# Mutating an antibody Fv against FtsZ

The surface this antibody covers on its target, cell division protein FtsZ, comprises a hydrophobic strand, a short helix, neighboring strands and several charged loops. All structures and effects on binding described here come from computation, not experiment.

Target sequence: MIAHYGTTPIIRQCIEPGMMALHEGRTYRVSAVIHERKWVYLHTDAEIIRVNDRVIDVLLDGTGQPIQH

Starting design: VH: QVQLLESGGKLVKPGGSLRLSCAASGFTNVMSYDIWIRQAPGKGLEWISYINRSGSSTIYADSLMGRFTISRDNAKNSLYLQMNSLRTEDTAVYYCARATNYSDTIKGYVIGTDHWGQGTLVTVSS VL: DIVMTQSPLSLPVTPGEPASISCRSSQSLLNNDGDDYLEWYLQKPGQSPQLLIYLASYRASGVPDRFSGSGSGTDFTLKISRVEAEDAGVYYCMQTDDTPYTFGGGTKVEIK

The two are predicted to dock like this:
Amino acid sequence: MIAHYGTTPIIRQCIEPGMMALHEGRTYRVSAVIHERKWVYLHTDAEIIRVNDRVIDVLLDGTGQPIQH
Amino acid sequence: QVQLLESGGKLVKPGGSLRLSCAASGFTNVMSYDIWIRQAPGKGLEWISYINRSGSSTIYADSLMGRFTISRDNAKNSLYLQMNSLRTEDTAVYYCARATNYSDTIKGYVIGTDHWGQGTLVTVSS
Amino acid sequence: DIVMTQSPLSLPVTPGEPASISCRSSQSLLNNDGDDYLEWYLQKPGQSPQLLIYLASYRASGVPDRFSGSGSGTDFTLKISRVEAEDAGVYYCMQTDDTPYTFGGGTKVEIK
Repeated sequence: MIAHYGTTPIIRQCIEPGMMALHEGRTYRVSAVIHERKWVYLHTDAEIIRVNDRVIDVLLDGTGQPIQH
Repeated sequence: QVQLLESGGKLVKPGGSLRLSCAASGFTNVMSYDIWIRQAPGKGLEWISYINRSGSSTIYADSLMGRFTISRDNAKNSLYLQMNSLRTEDTAVYYCARATNYSDTIKGYVIGTDHWGQGTLVTVSS
Repeated sequence: DIVMTQSPLSLPVTPGEPASISCRSSQSLLNNDGDDYLEWYLQKPGQSPQLLIYLASYRASGVPDRFSGSGSGTDFTLKISRVEAEDAGVYYCMQTDDTPYTFGGGTKVEIK
């Protein structure tokens, strides 16, 4: 379980491996990010998530920056 | 203060190769991504490629995918465009640009391509 | 690919008068979150482009109030309420919703 200090929306072009994405109420550790046309495929520790949302919520660390492990 | 500066543009023959560099300075630790854009003489702007902050994800314009490669070296705060098999229609000013997230009380993180280099001219001619 | 069509191609303007530039996309740029991934840029003579508007309607930092963006979906407008001499240049719209990212053909604003 990763402690976090809230979430922030970030534009899909800025999602990075190591971030913790919040998607449909669940938290996923992003391992890779693949862009294909308008879609973003988030490879995670559980499954591959396909999104076309402009922004994706990510978990924050104690300095107010996206968690990135 | 905040600056992007391209270099490496020169005259090359068709079929040649050239590597462009883009040096970044003055940027703080913010979320961002980078793109290369070109502009042929007297023409409009054309997007070429995208790279994320870590360098782990790249996208290319379809017509250029096989000949150009974007990369970065974050230890040197530098972005690169390797251009191979150059053709006369690749003659253009090449810009690097950065879209940075910054606080916006309306949208939280907000991005547009808000920083551009001055451009470097590549001429491909016999 | 999303085709971005700008009009007019050329726009002569007397200083102090308003200007309006149209941009139309071949596909909707409106996402489920209610925002359009549409940007406006100005390229002054001899300079690199500079960002004016992002998300169709938000002014970038340092951009004067006389610039405003509007529209949604496929039809977008950039307005300059009172054109100044330094506003001369070529204006481009750009979409970043779908790859390849694409620019409009440009609108040259000339001071007469």

Binder residues are labeled HC (heavy chain) or LC (light chain) and numbered sequentially along each chain. Initially, the HC meets target P9 to I11, Q13, E16 and H35, while LC aspartates pair with target R37, K38 and R54. The starting design is the first lead, and each design is built from and compared with the current lead.

## HC I59F

The binder with HC I59F is a weaker predicted hit than the current lead. The CDR-H2 isoleucine rests against target H35, whereas phenylalanine finds no steady partner. The larger ring probably fits this spot poorly.

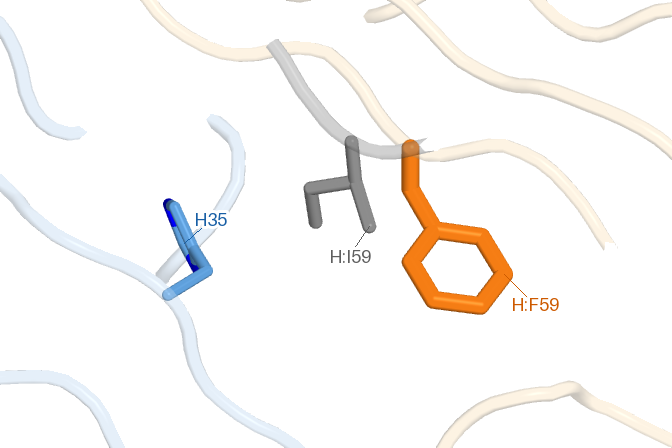
HC I59F near target H35, with the old side chain gray, the new one orange and target residues blue. These views use one predicted model apiece and draw its polar contacts as dashes; the text follows the consensus of the predictions, so the two can differ.

## LC N31D

Against the target, LC N31D makes for an essentially unchanged binder in the prediction. Both CDR-L1 side chains lie against target R54. Aspartate adds a hydrogen bond to its backbone but no salt bridge, and the lead stays.

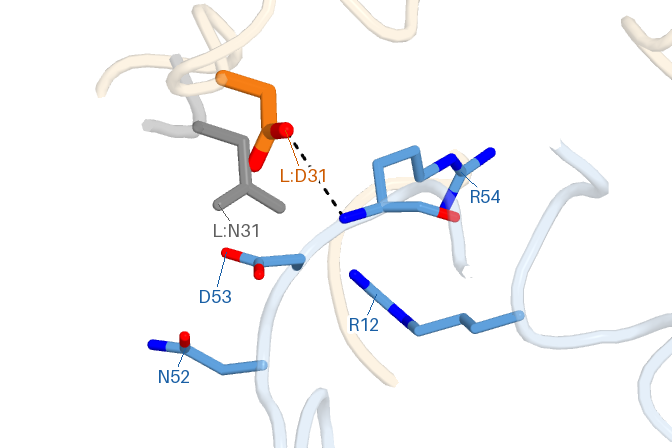
LC N31D with target R12, N52, D53 and R54.

## HC V30F/R53K

Bearing HC V30F/R53K, the binder is predicted to bind more strongly and becomes the current lead. In CDR-H1, valine has no steady contact, while phenylalanine reaches target T8, I10 and P66. In CDR-H2, lysine keeps arginine's backbone hydrogen bond to target E16. Added nonpolar contact may help, but neither mutation can be credited alone.

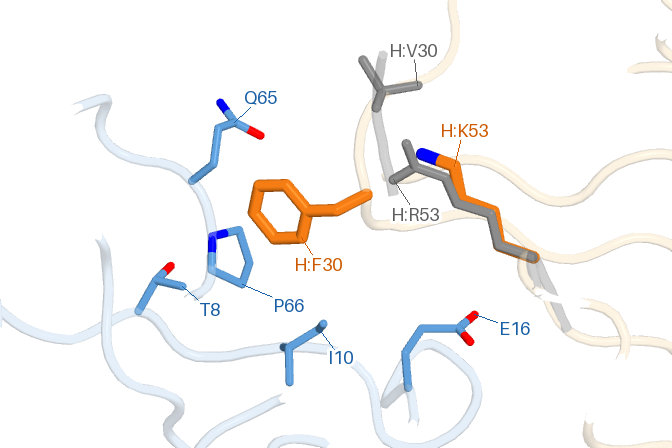
HC V30F/R53K with target T8, I10, E16, Q65 and P66.

## LC T96D

The binder with LC T96D is a far weaker predicted hit. The CDR-L3 threonine only grazes target R12 and Q13. Aspartate forms a salt bridge with target R54, but HC N52 loses target E16 and HC Y50 loses its bond to the target Q13 backbone. The new ion pair apparently comes at a cost elsewhere.

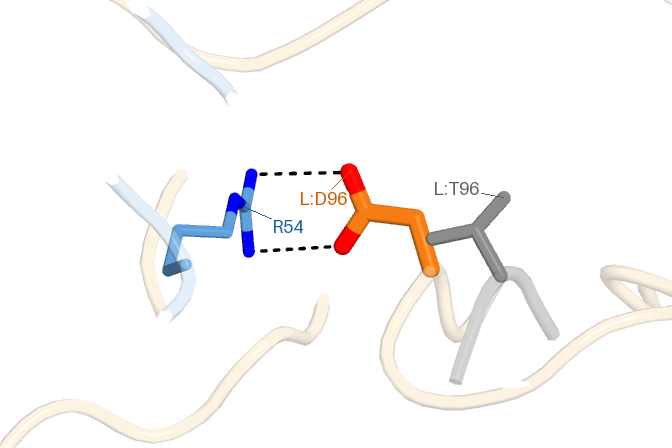
LC T96D beside target R54.

## HC Y50V/LC T96D

HC Y50V/LC T96D makes for a worse binder in the model. The CDR-H2 tyrosine hydrogen-bonds to target H35 and the Q13 backbone; valine, short and without a hydroxyl, merely brushes Q13. The aspartate again pairs with target R54. The decline is smaller than with LC T96D alone, so this design does not establish the tyrosine's value.

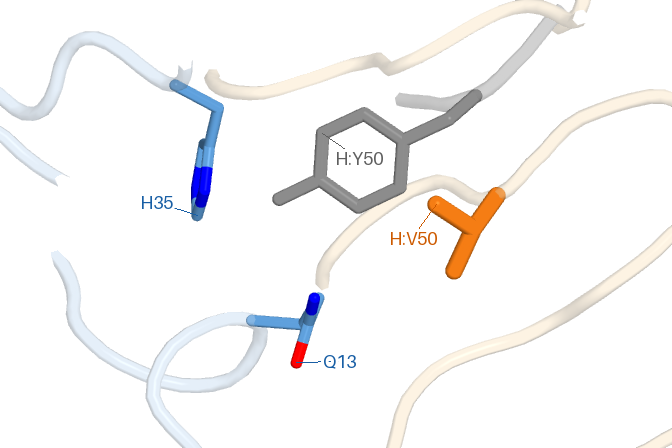
HC Y50V with target Q13 and H35.

## HC N101Y

Bearing HC N101Y, the binder is expected to bind less strongly. The CDR-H3 asparagine has no steady contact, while tyrosine covers target I10 and I11 and hydrogen-bonds to the P9 backbone. However, HC K107 and HC Y109 lose their backbone bonds to target R54, suggesting that the ring disturbs its own loop.

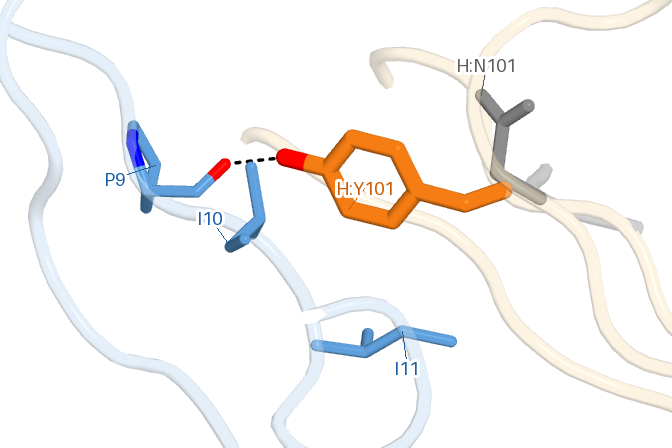
HC N101Y with target P9, I10 and I11.

## LC D35N

The binder with LC D35N is a much weaker predicted hit. In the current lead, this CDR-L1 aspartate forms a salt bridge with target R54; asparagine makes no steady contact. The pose shifts, and HC Y50 loses target H35. Because the side chains are similar in shape, the missing charge is the likely cause.

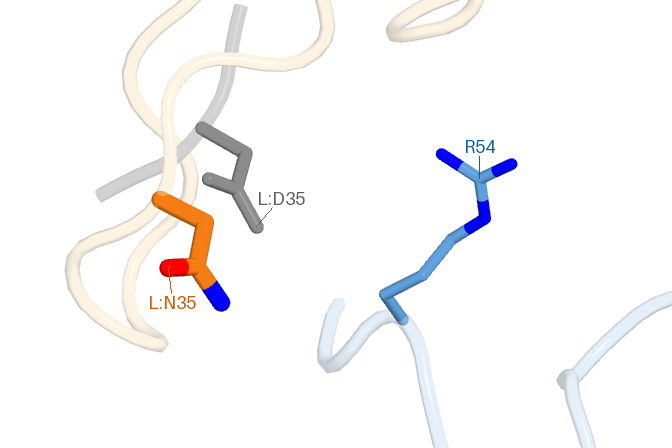
LC D35N beside target R54.

## LC Y37L

Against the target, LC Y37L makes for a better predicted binder and is carried forward. Leucine, like tyrosine, lies against target R54. Elsewhere, the LC T96 backbone gains a hydrogen bond to target R12 and HC M31 meets target C14, although HC F30 leaves target T8 and I10. The smaller CDR-L1 side chain may let the binder settle more comfortably.

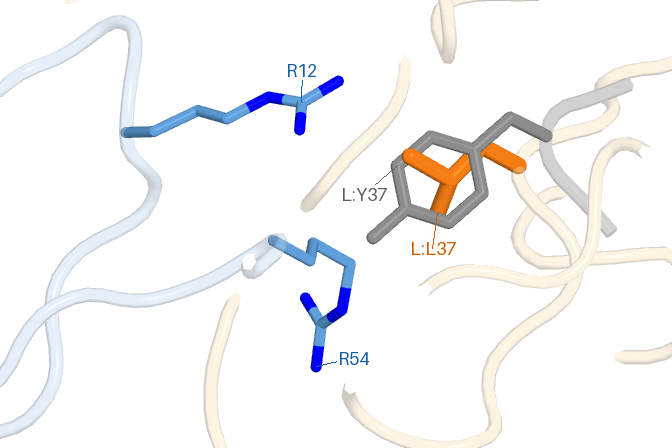
LC Y37L with target R12 and R54.

## HC N101F

Bearing HC N101F, the binder is predicted to bind far less strongly. Asparagine scarcely reaches target I11, whereas phenylalanine spans P9 to I11. Meanwhile, HC M31 loses target C14 and HC Y50 no longer rests on target H35. As with tyrosine, a ring here seems to gain local contact at the expense of the wider fit.

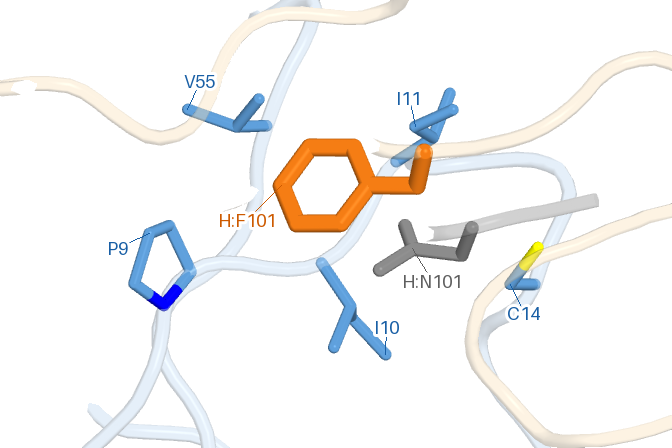
HC N101F with target P9, I10, I11, C14 and V55.

## LC T96L

The binder with LC T96L is a predicted hit comparable to the current lead, which is retained. Either residue hydrogen-bonds to target R12 through its backbone, which plausibly explains why leucine is tolerated. The earlier penalty for aspartate may therefore reflect its charge.

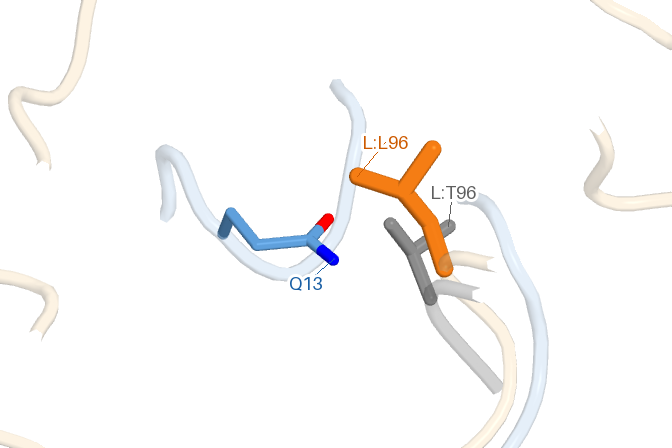
LC T96L near target Q13.

## HC N52Y

HC N52Y makes for a much worse binder in the model. The CDR-H2 asparagine nestles against target E16 and hydrogen-bonds to it. Tyrosine contacts target C14 instead, and HC Y50 loses its hydrogen bonds to target Q13 and H35. The ring is probably too bulky for this polar network.

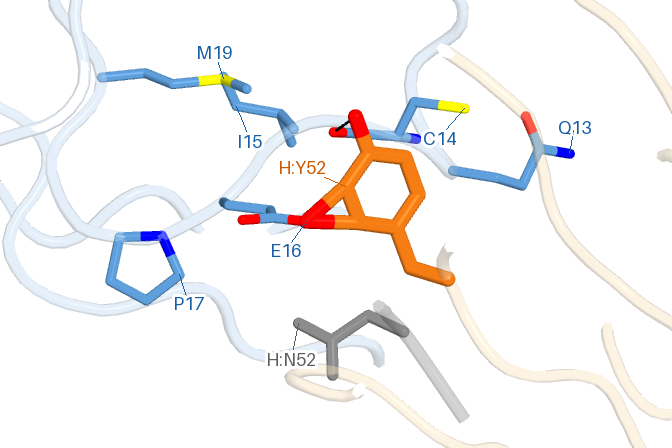
HC N52Y with target Q13 to P17 and M19.

## HC I111T

Bearing HC I111T, the binder has about the same predicted strength, and the lead stays. The CDR-H3 isoleucine now only skims target I11 and R54, and threonine has no steady contact. There seems to be little hydrophobic contact to lose.

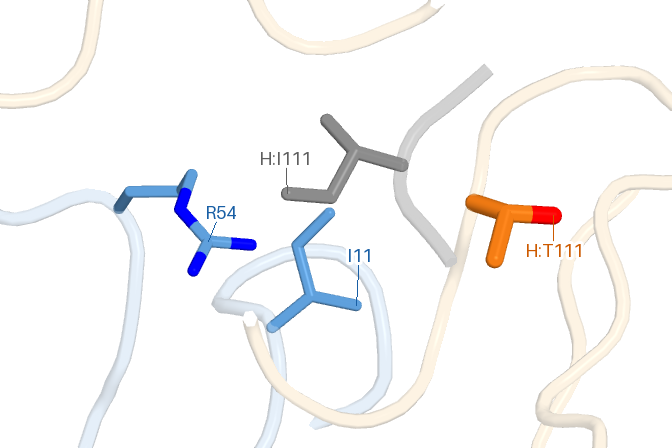
HC I111T with target I11 and R54.

## HC F30Y/S56P

The binder with HC F30Y/S56P is a weaker predicted hit. The phenylalanine grazes target Q65 and the serine grazes target E16 and P17; neither replacement has a steady contact. HC N52 trades target E16 for the Q13 and I15 backbones. Proline may distort CDR-H2, but the two effects cannot be separated.

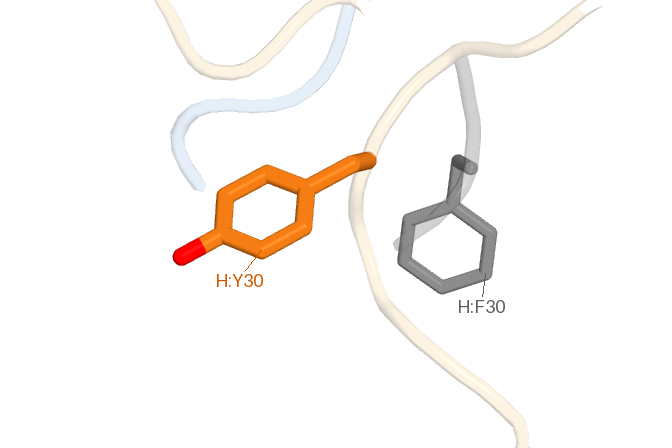
HC F30Y, with the old binder laid onto the new pose and no target residue close enough to draw.

## LC T99S

Against the target, LC T99S makes for a better predicted binder, which becomes the current lead. Serine keeps this CDR-L3 position against target R37, with its backbone hydrogen bonds intact, but drops threonine's side-chain bond to the R37 backbone. These contacts do not explain the gain.

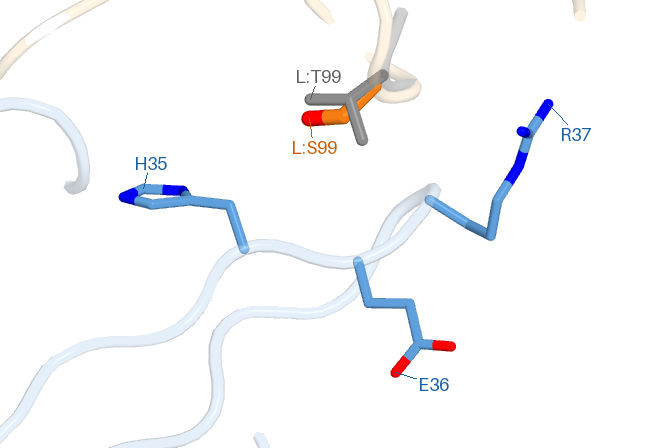
LC T99S with target H35, E36 and R37.

## HC Y109P

Bearing HC Y109P, the binder is expected to bind about as strongly, so the mutation is not kept. The CDR-H3 tyrosine contacts target P9. Proline does too, adding target I11 and a backbone hydrogen bond to target R54. An aromatic side chain appears unnecessary here.

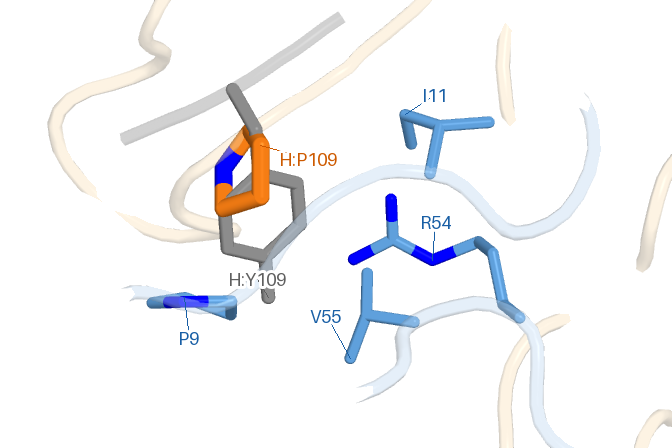
HC Y109P with target P9, I11, R54 and V55.

## HC Y33S/LC N32S

The binder with HC Y33S/LC N32S is a far weaker predicted hit. The CDR-H1 tyrosine covers target I11 and Q13, while serine only brushes target C14. In CDR-L1, serine keeps asparagine's hydrogen bond to target D53 but loses its close fit against target N52 and D53. Either loss could contribute.

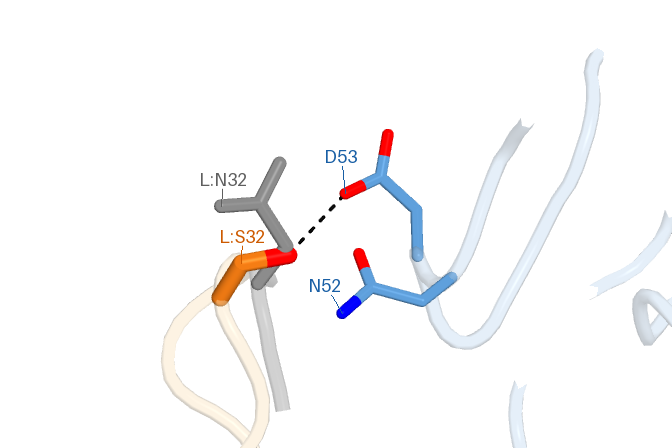
LC N32S with target N52 and D53.

## HC K53R/LC S99T

HC K53R/LC S99T, which restores two starting residues, makes for a much worse predicted binder. Arginine loses lysine's backbone bond to target E16, and HC N52 also lets go of E16. Threonine regains its side-chain bond to the target R37 backbone but fits less closely against that residue. The result supports keeping lysine and serine without apportioning the effect.

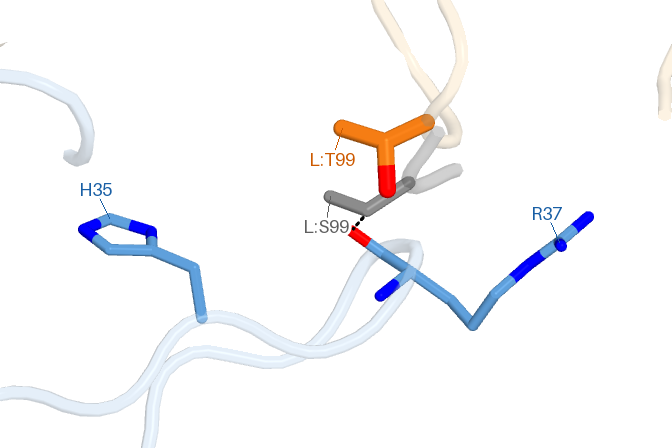
LC S99T with target H35 and R37.

## HC Y33D

Bearing HC Y33D, the binder is predicted to bind far less strongly. Tyrosine lies across target I11 and Q13, but the aspartate variant cannot be placed reliably, so its contacts are unknown. A short, charged side chain is probably a poor substitute for a ring on this partly nonpolar surface.

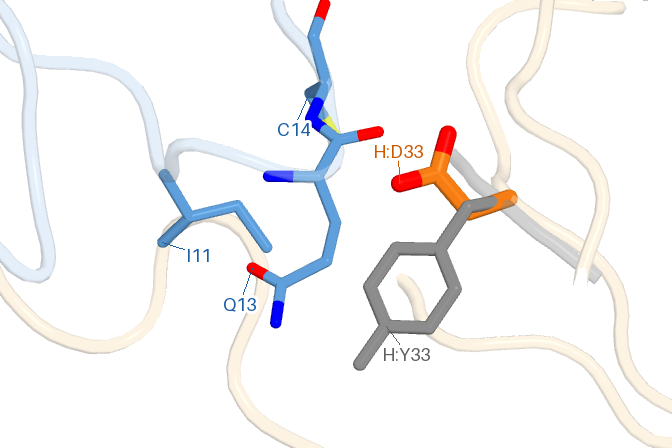
HC Y33D laid onto the earlier design's pose, with target I11, Q13 and C14.

## The resulting design

The best design carries HC V30F/R53K and LC Y37L/T99S. It is predicted to bind far better than the starting design, and its interface is modeled with confidence.

Final design: VH: QVQLLESGGKLVKPGGSLRLSCAASGFTNFMSYDIWIRQAPGKGLEWISYINKSGSSTIYADSLMGRFTISRDNAKNSLYLQMNSLRTEDTAVYYCARATNYSDTIKGYVIGTDHWGQGTLVTVSS VL: DIVMTQSPLSLPVTPGEPASISCRSSQSLLNNDGDDLLEWYLQKPGQSPQLLIYLASYRASGVPDRFSGSGSGTDFTLKISRVEAEDAGVYYCMQTDDSPYTFGGGTKVEIK

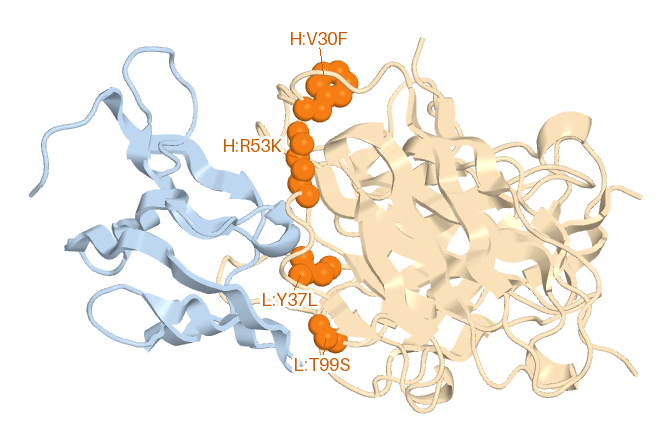
The final complex, with the target pale blue, the binder pale orange and side chains that differ from the start as orange spheres.

## What this target wants from a binder

On the HC, the predictions favor tyrosine at 33 over target I11 and Q13, a compact hydrogen-bonding asparagine at 52 beside target E16, and isoleucine at 59 against target H35. HC Y50 links target Q13 and H35, though it is never mutated alone. HC F30 and HC K53 are favored as a pair, even though the phenylalanine ends without steady target contact.

On the LC, they favor a negative charge at 35 and leucine at 37, both against target R54, and a small serine at 99 beside target R37. LC D97 and LC D98 pair with target K38 and R37, respectively, but are untested.

The substitutions tried at LC 31, HC 109 and HC 111 are tolerated, as is leucine at LC 96. The predictions disfavor aromatic rings at HC 52, 59 and 101, aspartate at HC 33 or LC 96, and neutralizing LC D35. A new contact appears to be worth little if it unsettles the existing ones around target Q13, E16, H35 and R54.